# Swapping residues in a nanobody against a DUF3783 protein

The target was a DUF3783 domain-containing protein from Spirochaetales.

Target sequence: MNNPVIVMHGFTHEQMISIMRAAKAAAKEAGVDPLSIAFSSSTPTNMEWKLKDLIAEVREEHEYMKKNPPNGGRVV

Starting nanobody, numbered sequentially along the chain: QVQLQESGGGLVQAGGSLRLSCAASGYGSSIRGMGWYRQAPGKEREFVAAILRSGSINYADSVKGRFTISRDNAKNTVYLQMNSLKPEDTAVYYCAALVRLSGGLDYWGQGTQVTVSS

A model of the two together, with the target as the first chain:
């Protein structure tokens, strides 16, 4: 699976939510399925991961969450 | 929420070995990666080693070949085997766990002191 990945660094929680919405809207216009985009934020811990490993883990988490939506499908 | 408890720190002579443990409790099955960080007096906290859910491992250059990170998934515990210890390894060692990448959620332990005497 070659889901596109977006990693965000330096944004507040509210800013990240706004950026994610805009990215999904732009992706739809560009012919990319908005639900395919795997998002991550940087943390002190994952800043030290090799980029390829971060991308793989973000994709795996995204697929897991698609199959196991939080709170039975509700966004929290 | 995840709680992390480090153990295994202490005083050791240069050239010696120690094994640190970090037990995760609570939400352990959703941990994406765990790692060790250290902070020496007057210095910033620095990366030591990480092991990801996939099994991928990364080390800081300063500890490669001397330190080994490993994991026991049944116990939600990671270990840091520290061999050939040097005085410059003296620091408080912190365990950290990343729980969710999409939300950017890290948890940190309270730290364990490692002191390497010459």
């Amino acid at each position: 699976m070659n889901n596109p990945v977006i990693v965000m660094h330096g944004f507040t929680h509210e800013q990240m939510i706004s950026i994610m919405r805009a990215a999904k809207a732009a992706a739809k216009e560009a012919g990319v399925d908005p639900l395919s985009i795997a998002f991550s934020s940087s943390t002190p811990t994952n800043m030290e991961w090799k980029l390829k490993d971060l991308i793989a883990e973000v994709r795996e988490e995204h697929e897991y969450m698609k199959k196991n939506p939080p709170n039975g499908g509700r966004v929290v | 929420q995840v709680q992390l408890q480090e153990s295994g720190g202490g005083l050791v002579q240069a050239g010696g070995s120690l094994r640190l443990s970090c037990a995760a409790s609570g939400y352990g099955s959703s941990i994406r990666g765990m790692g060790w960080y250290r902070q020496a007096p007057g210095k910033e906290r620095e990366f030591v080693a990480a092991i990801l859910r996939s099994g991928s491992i990364n080390y800081a250059d300063s500890v490669k070949g001397r330190f080994t990170i490993s994991r026991d998934n049944a116990k939600n515990t990671v270990y840091l085997q520290m061999n050939s210890l040097k005085p410059e390894d003296t620091a408080v060692y912190y365990c950290a766990a990343l729980v969710r990448l999409s939300g950017g959620l890290d948890y940190w332990g309270q730290g364990t002191q490692v002191t390497v005497s010459s």

All structures and outcomes here are computed predictions, untested by experiment.

## Step 1: R to I at position 100

Relative to the starting design, this CDR3 swap weakened the predicted interaction. The binder's R100 had only grazed target E61, yet the isoleucine variant could not be placed with confidence. Losing a positive charge near an acidic helix may have mattered.

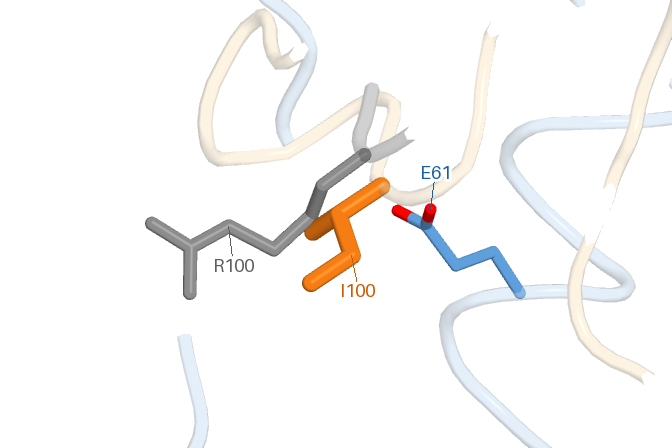
R to I at position 100 near target E61, with the old side chain gray, the new one orange and target residues blue. Throughout, dashed lines are the polar contacts of just the one model drawn; the discussion ignores those that don't recur across predictions.

## Step 2: G to L at position 104

With leucine at this CDR3 position, predicted affinity worsened sharply. The glycine's backbone had hydrogen-bonded to S41 on a target strand, and the variant had no reliable pose. The loop may need glycine's small size or flexibility here.

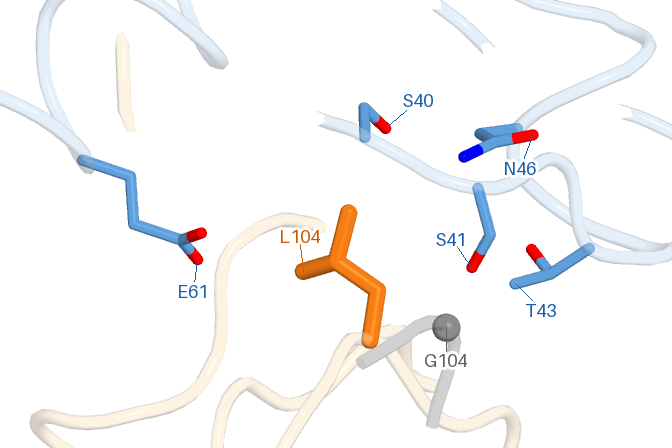
G to L at position 104, laid onto the earlier pose, with target S40, S41, T43, N46 and E61.

## Step 3: L to V at position 98

For this CDR3 variant, predicted affinity rose, and valine was carried forward. Leucine had packed against target T43, N46 and W49, while the shorter valine reached only W49. Elsewhere, binder R32 gained a salt bridge to target E61 and binder L101 met target L54, though binder D106 lost a hydrogen bond to the target's T45 backbone. The smaller side chain may have let its neighbors settle differently.

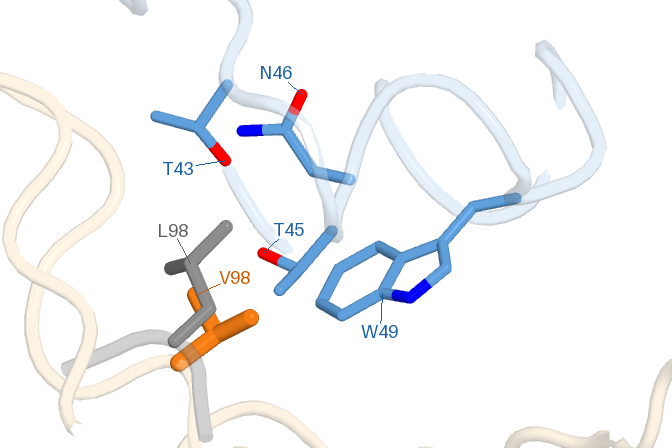
L to V at position 98, with target T43, T45, N46 and W49.

## Step 4: R to W at position 100, Y to F at position 107

Against the best design so far, these CDR3 swaps made the modelled interaction weaker. Binder R100 had rested on target M65, and binder Y107 had no lasting contact. The variant's pose was uncertain, and neither swap could be blamed alone.

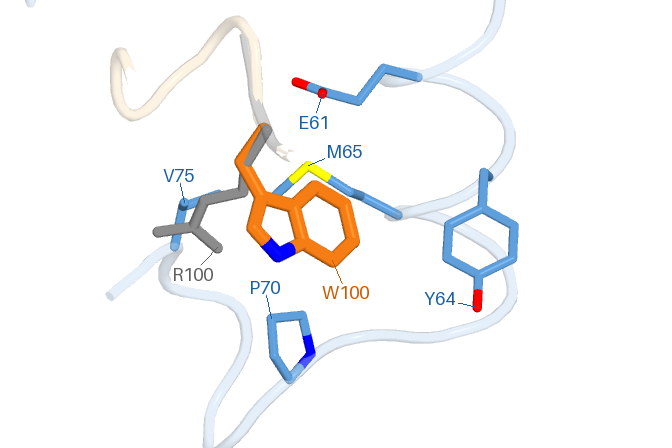
R to W at position 100, with target E61, Y64, M65, P70 and V75.

## Step 5: S to N at position 30

This CDR1 swap left predicted affinity about the same and was not kept. Serine had made no steady contact, whereas asparagine reached target Y64. Binder V98 also picked up target T45, but binder D106 and W108 stopped packing there, and the salt bridge from binder R32 to E61 disappeared. Gains and losses may have cancelled.

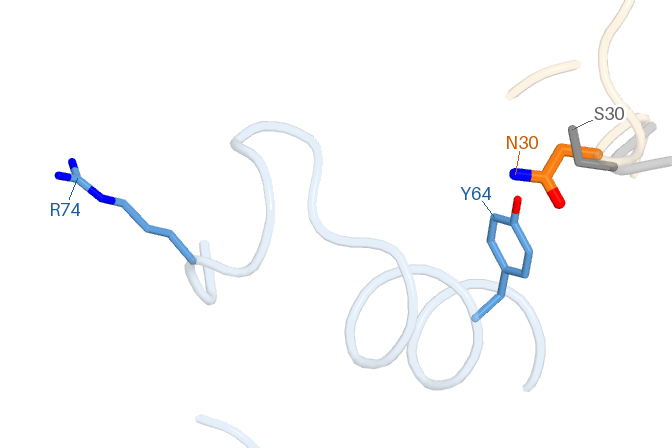
S to N at position 30, with target Y64 and R74.

## Step 6: S to L at position 102

For this CDR3 variant, computed affinity stayed about level, so serine remained. Leucine kept the backbone hydrogen bond to target E61, but traded serine's side-chain bond to it for packing on target M20, F39 and S40. Next door, binder L101 gained target E61 and lost L54. The new hydrophobic contact brought no clear net benefit.

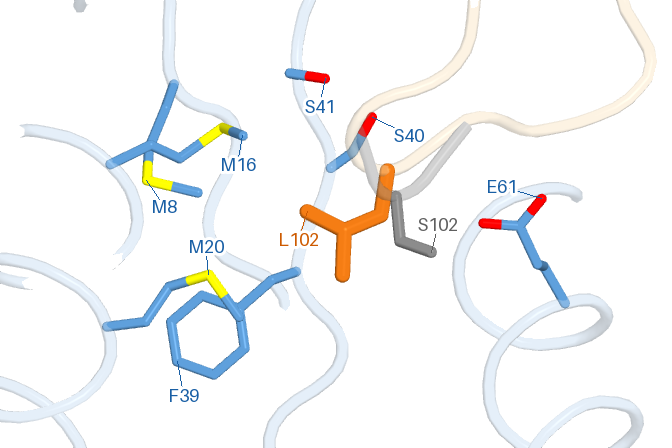
S to L at position 102, with target M8, M16, M20, F39, S40, S41 and E61.

## Step 7: L to W at position 52, D to H at position 106

Together, these swaps made the predicted interaction much weaker. In CDR2, L52 had packed on target W49 and D53, while CDR3's D106 had hydrogen-bonded to target T43 and T45. No trustworthy pose emerged for the variant. Crowding by tryptophan or loss of the aspartate's bonds could each be responsible.

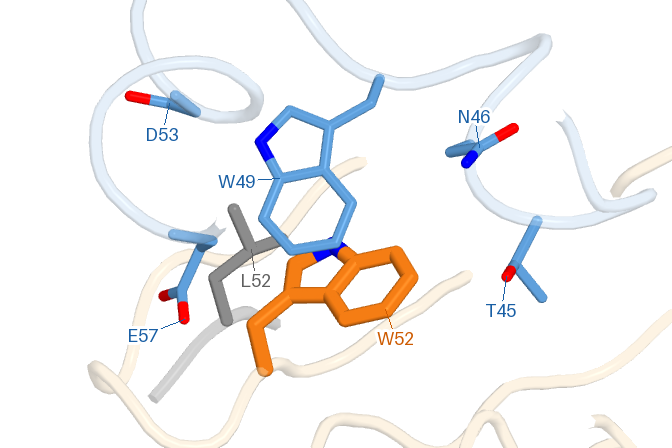
L to W at position 52, with target T45, N46, W49, D53 and E57.

## Step 8: L to M at position 101

With methionine in this CDR3 position, predicted affinity worsened. Leucine had nestled among target N46, W49, L54, E57 and V58, its backbone bonded to S40, S41 and E61. Methionine kept all of this and added packing on E61, so the contacts did not explain the drop. Its greater flexibility may have carried a cost.

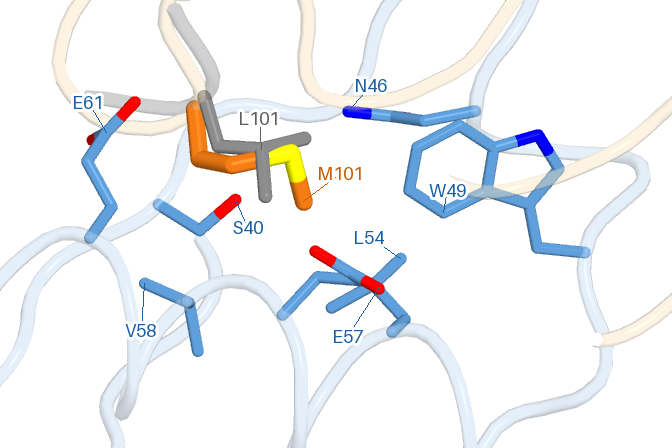
L to M at position 101, with target S40, N46, W49, L54, E57, V58 and E61.

## Step 9: R to H at position 100

For the histidine variant, predicted affinity fell. Arginine's packing on target M65 gave way to a faint touch on E61, and the contacts that binder R32 and L101 had gained in step 3 vanished. Histidine is mostly uncharged, which again suggested a role for arginine's charge.

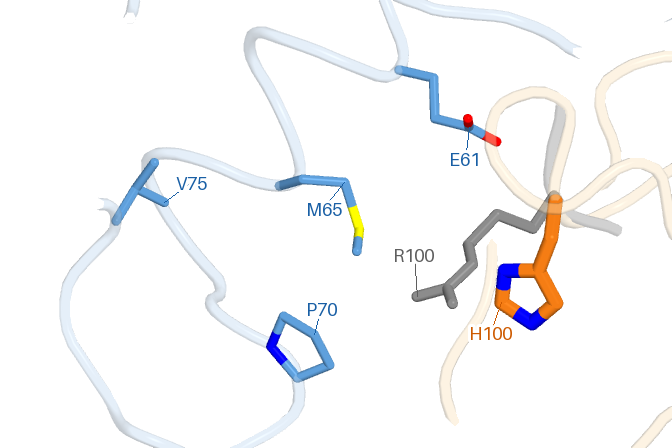
R to H at position 100, with target E61, M65, P70 and V75.

## Step 10: S to R at position 30, V to L at position 98

Relative to the best design so far, this pair made the predicted interaction much stronger, and both swaps were kept. Where serine had offered nothing steady, binder R30 formed a salt bridge with target E60 and packed on Y64. The restored L98 regained target T43 and N46.

This design differed from the start only by R30, yet outperformed the valine design that had itself beaten the start. That pointed to the arginine, whose length and charge suited the acidic helix. Whether restoring leucine helped remained unclear.

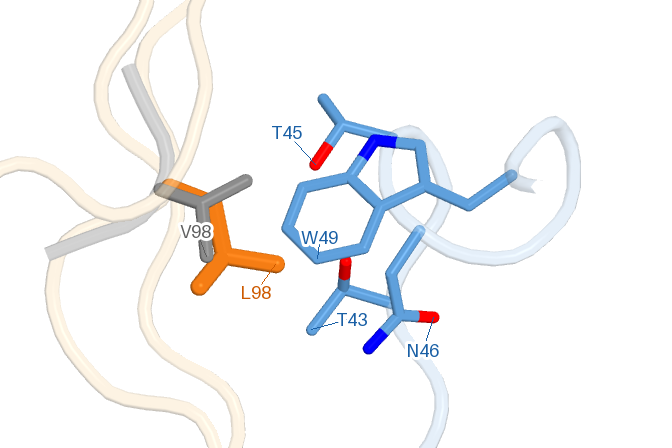
V to L at position 98, with target T43, T45, N46 and W49.

## Step 11: L to F at position 52, L to I at position 101

After these swaps, modelled affinity worsened greatly. Binder F52 kept target W49 but lost D53. Binder I101 still packed on target W49, E57 and V58, but lost N46 and the backbone bonds to S40 and S41. Isoleucine branches close to the backbone and may have disturbed that strand pairing, though the swaps were not tested separately.

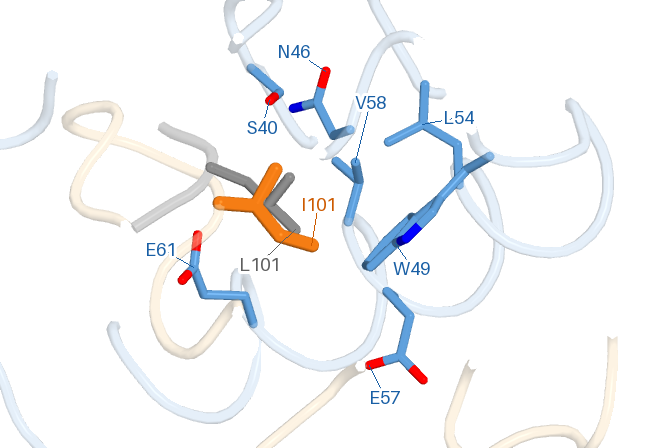
L to I at position 101, with target S40, N46, W49, L54, E57, V58 and E61.

## Step 12: R to S at position 53

For this CDR2 variant, predicted affinity fell steeply. Binder R53 had packed against target E57 and E60 and formed salt bridges with both. Serine managed only hydrogen bonds to E57, apparently a poor substitute for a long, positive side chain.

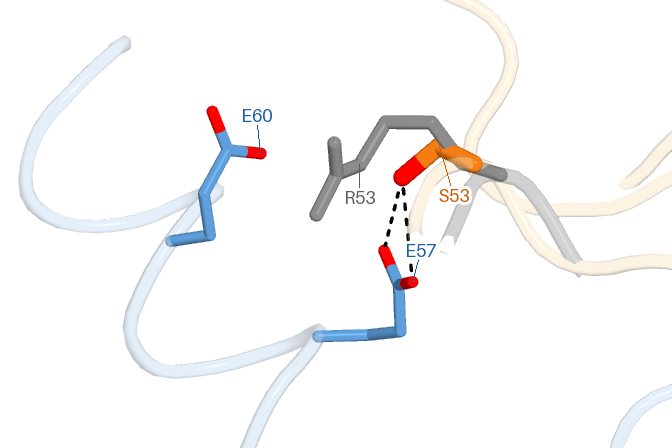
R to S at position 53, with target E57 and E60.

## Step 13: G to Q at position 103

Compared with the best design so far, this CDR3 swap weakened predicted binding. Both residues merely brushed target S41, and binder G104 even gained a backbone bond to it. The contacts left the decline unexplained, though the loop may favor glycine's freedom to bend.

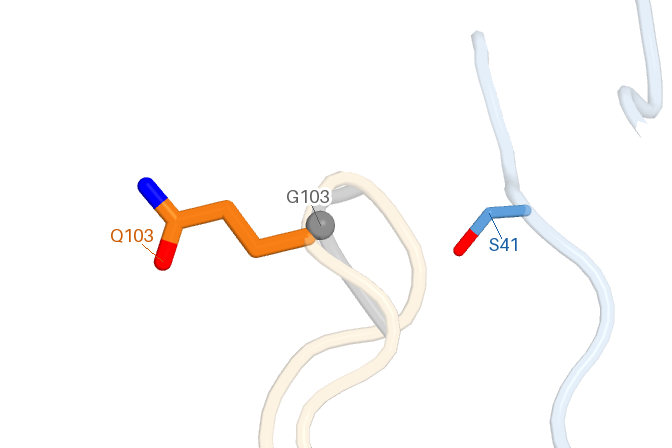
G to Q at position 103, with target S41.

## Step 14: L to D at positions 52 and 98

With both aspartates in place, computed affinity was far worse. The two binder leucines had packed against target W49, and the variant had no convincing pose. Replacing them jointly removed hydrophobic contact and added negative charge near target D53 and E57, both plausible penalties.

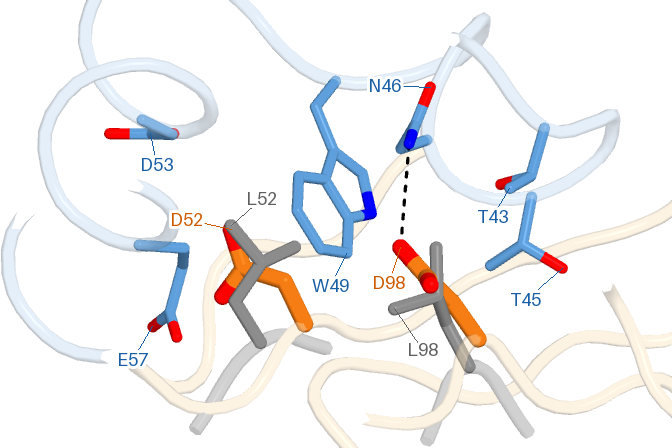
L to D at positions 52 and 98, with target T43, T45, N46, W49, D53 and E57.

## Step 15: S to L at position 102

On the design carrying R30 and L98, this swap raised predicted affinity and was kept. Leucine again packed on target M20, F39 and S40 and preserved the backbone bond to E61. Binder L52 and S54 gained contacts with target E57, although binder R30 lost its salt bridge and L101 lost target N46.

Unlike in step 6, the outgoing serine had no side-chain bond to E61, so perhaps there was less to give up.

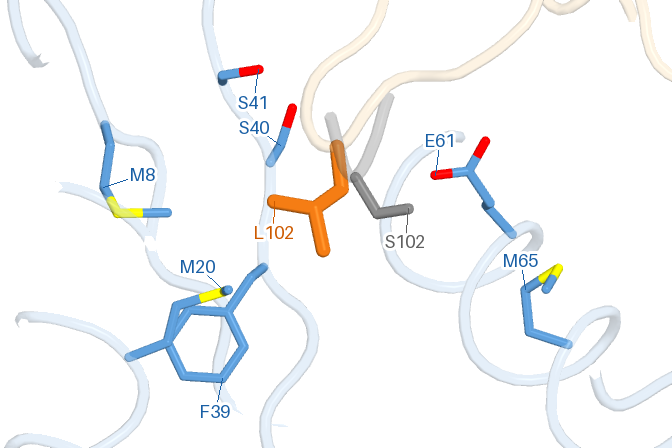
S to L at position 102, with target M8, M20, F39, S40, S41, E61 and M65.

## Step 16: N to K at position 58, R to S at position 100

Against the best design so far, this pair made the predicted interaction far weaker. In CDR2, N58 had hydrogen-bonded to the backbone of target E48, while lysine found no stable partner. Binder S100, like the arginine, hardly reached target E61. Either swap could have contributed.

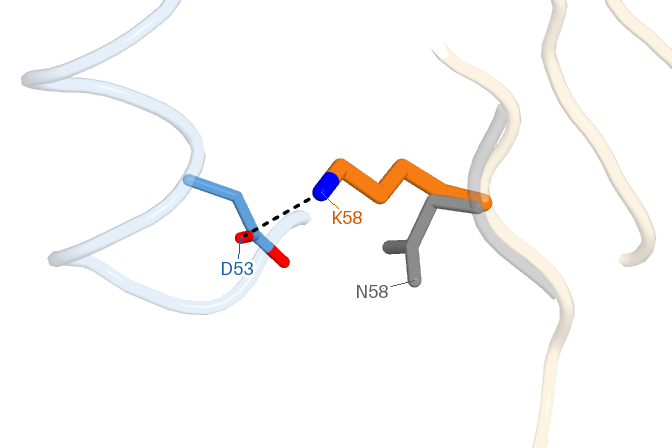
N to K at position 58 near target D53, with the old binder laid onto the new pose.

## What this target wants

The best design came from step 15, with S to R at position 30 and S to L at position 102. It had a confidently modelled interface and far better predicted binding than the start.

Final nanobody: QVQLQESGGGLVQAGGSLRLSCAASGYGSRIRGMGWYRQAPGKEREFVAAILRSGSINYADSVKGRFTISRDNAKNTVYLQMNSLKPEDTAVYYCAALVRLLGGLDYWGQGTQVTVSS

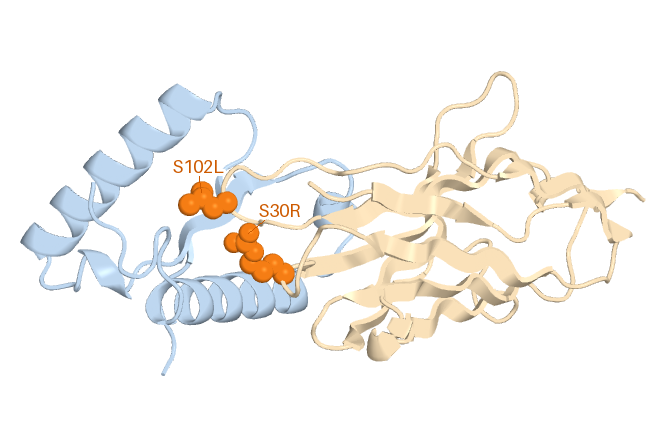
The final complex, with the target pale blue, the binder pale orange and side chains that differ from the start as orange spheres.

The predictions favored arginines facing the target's acidic helix: binder R32 and R53 at E57 and E60, and R30 at Y64. They also favored R100, despite its sparse contacts.

Around target W49, they favored aliphatic side chains: leucine at binder positions 52 and 101, and leucine or valine at 98. Leucine at 102 covered target M20 and F39, but helped only in the design with R30 and L98. Polar support came from binder N58 at target E48, binder D106 at T43 and T45, and the CDR3 backbone along S40 and S41.

The predictions argued against removing R53 or R100, replacing G103 or G104 with larger residues, or exchanging L101 even for a similar side chain. Aromatics at 52 and aspartates at 52 and 98 also fared poorly, though only paired swaps tested them.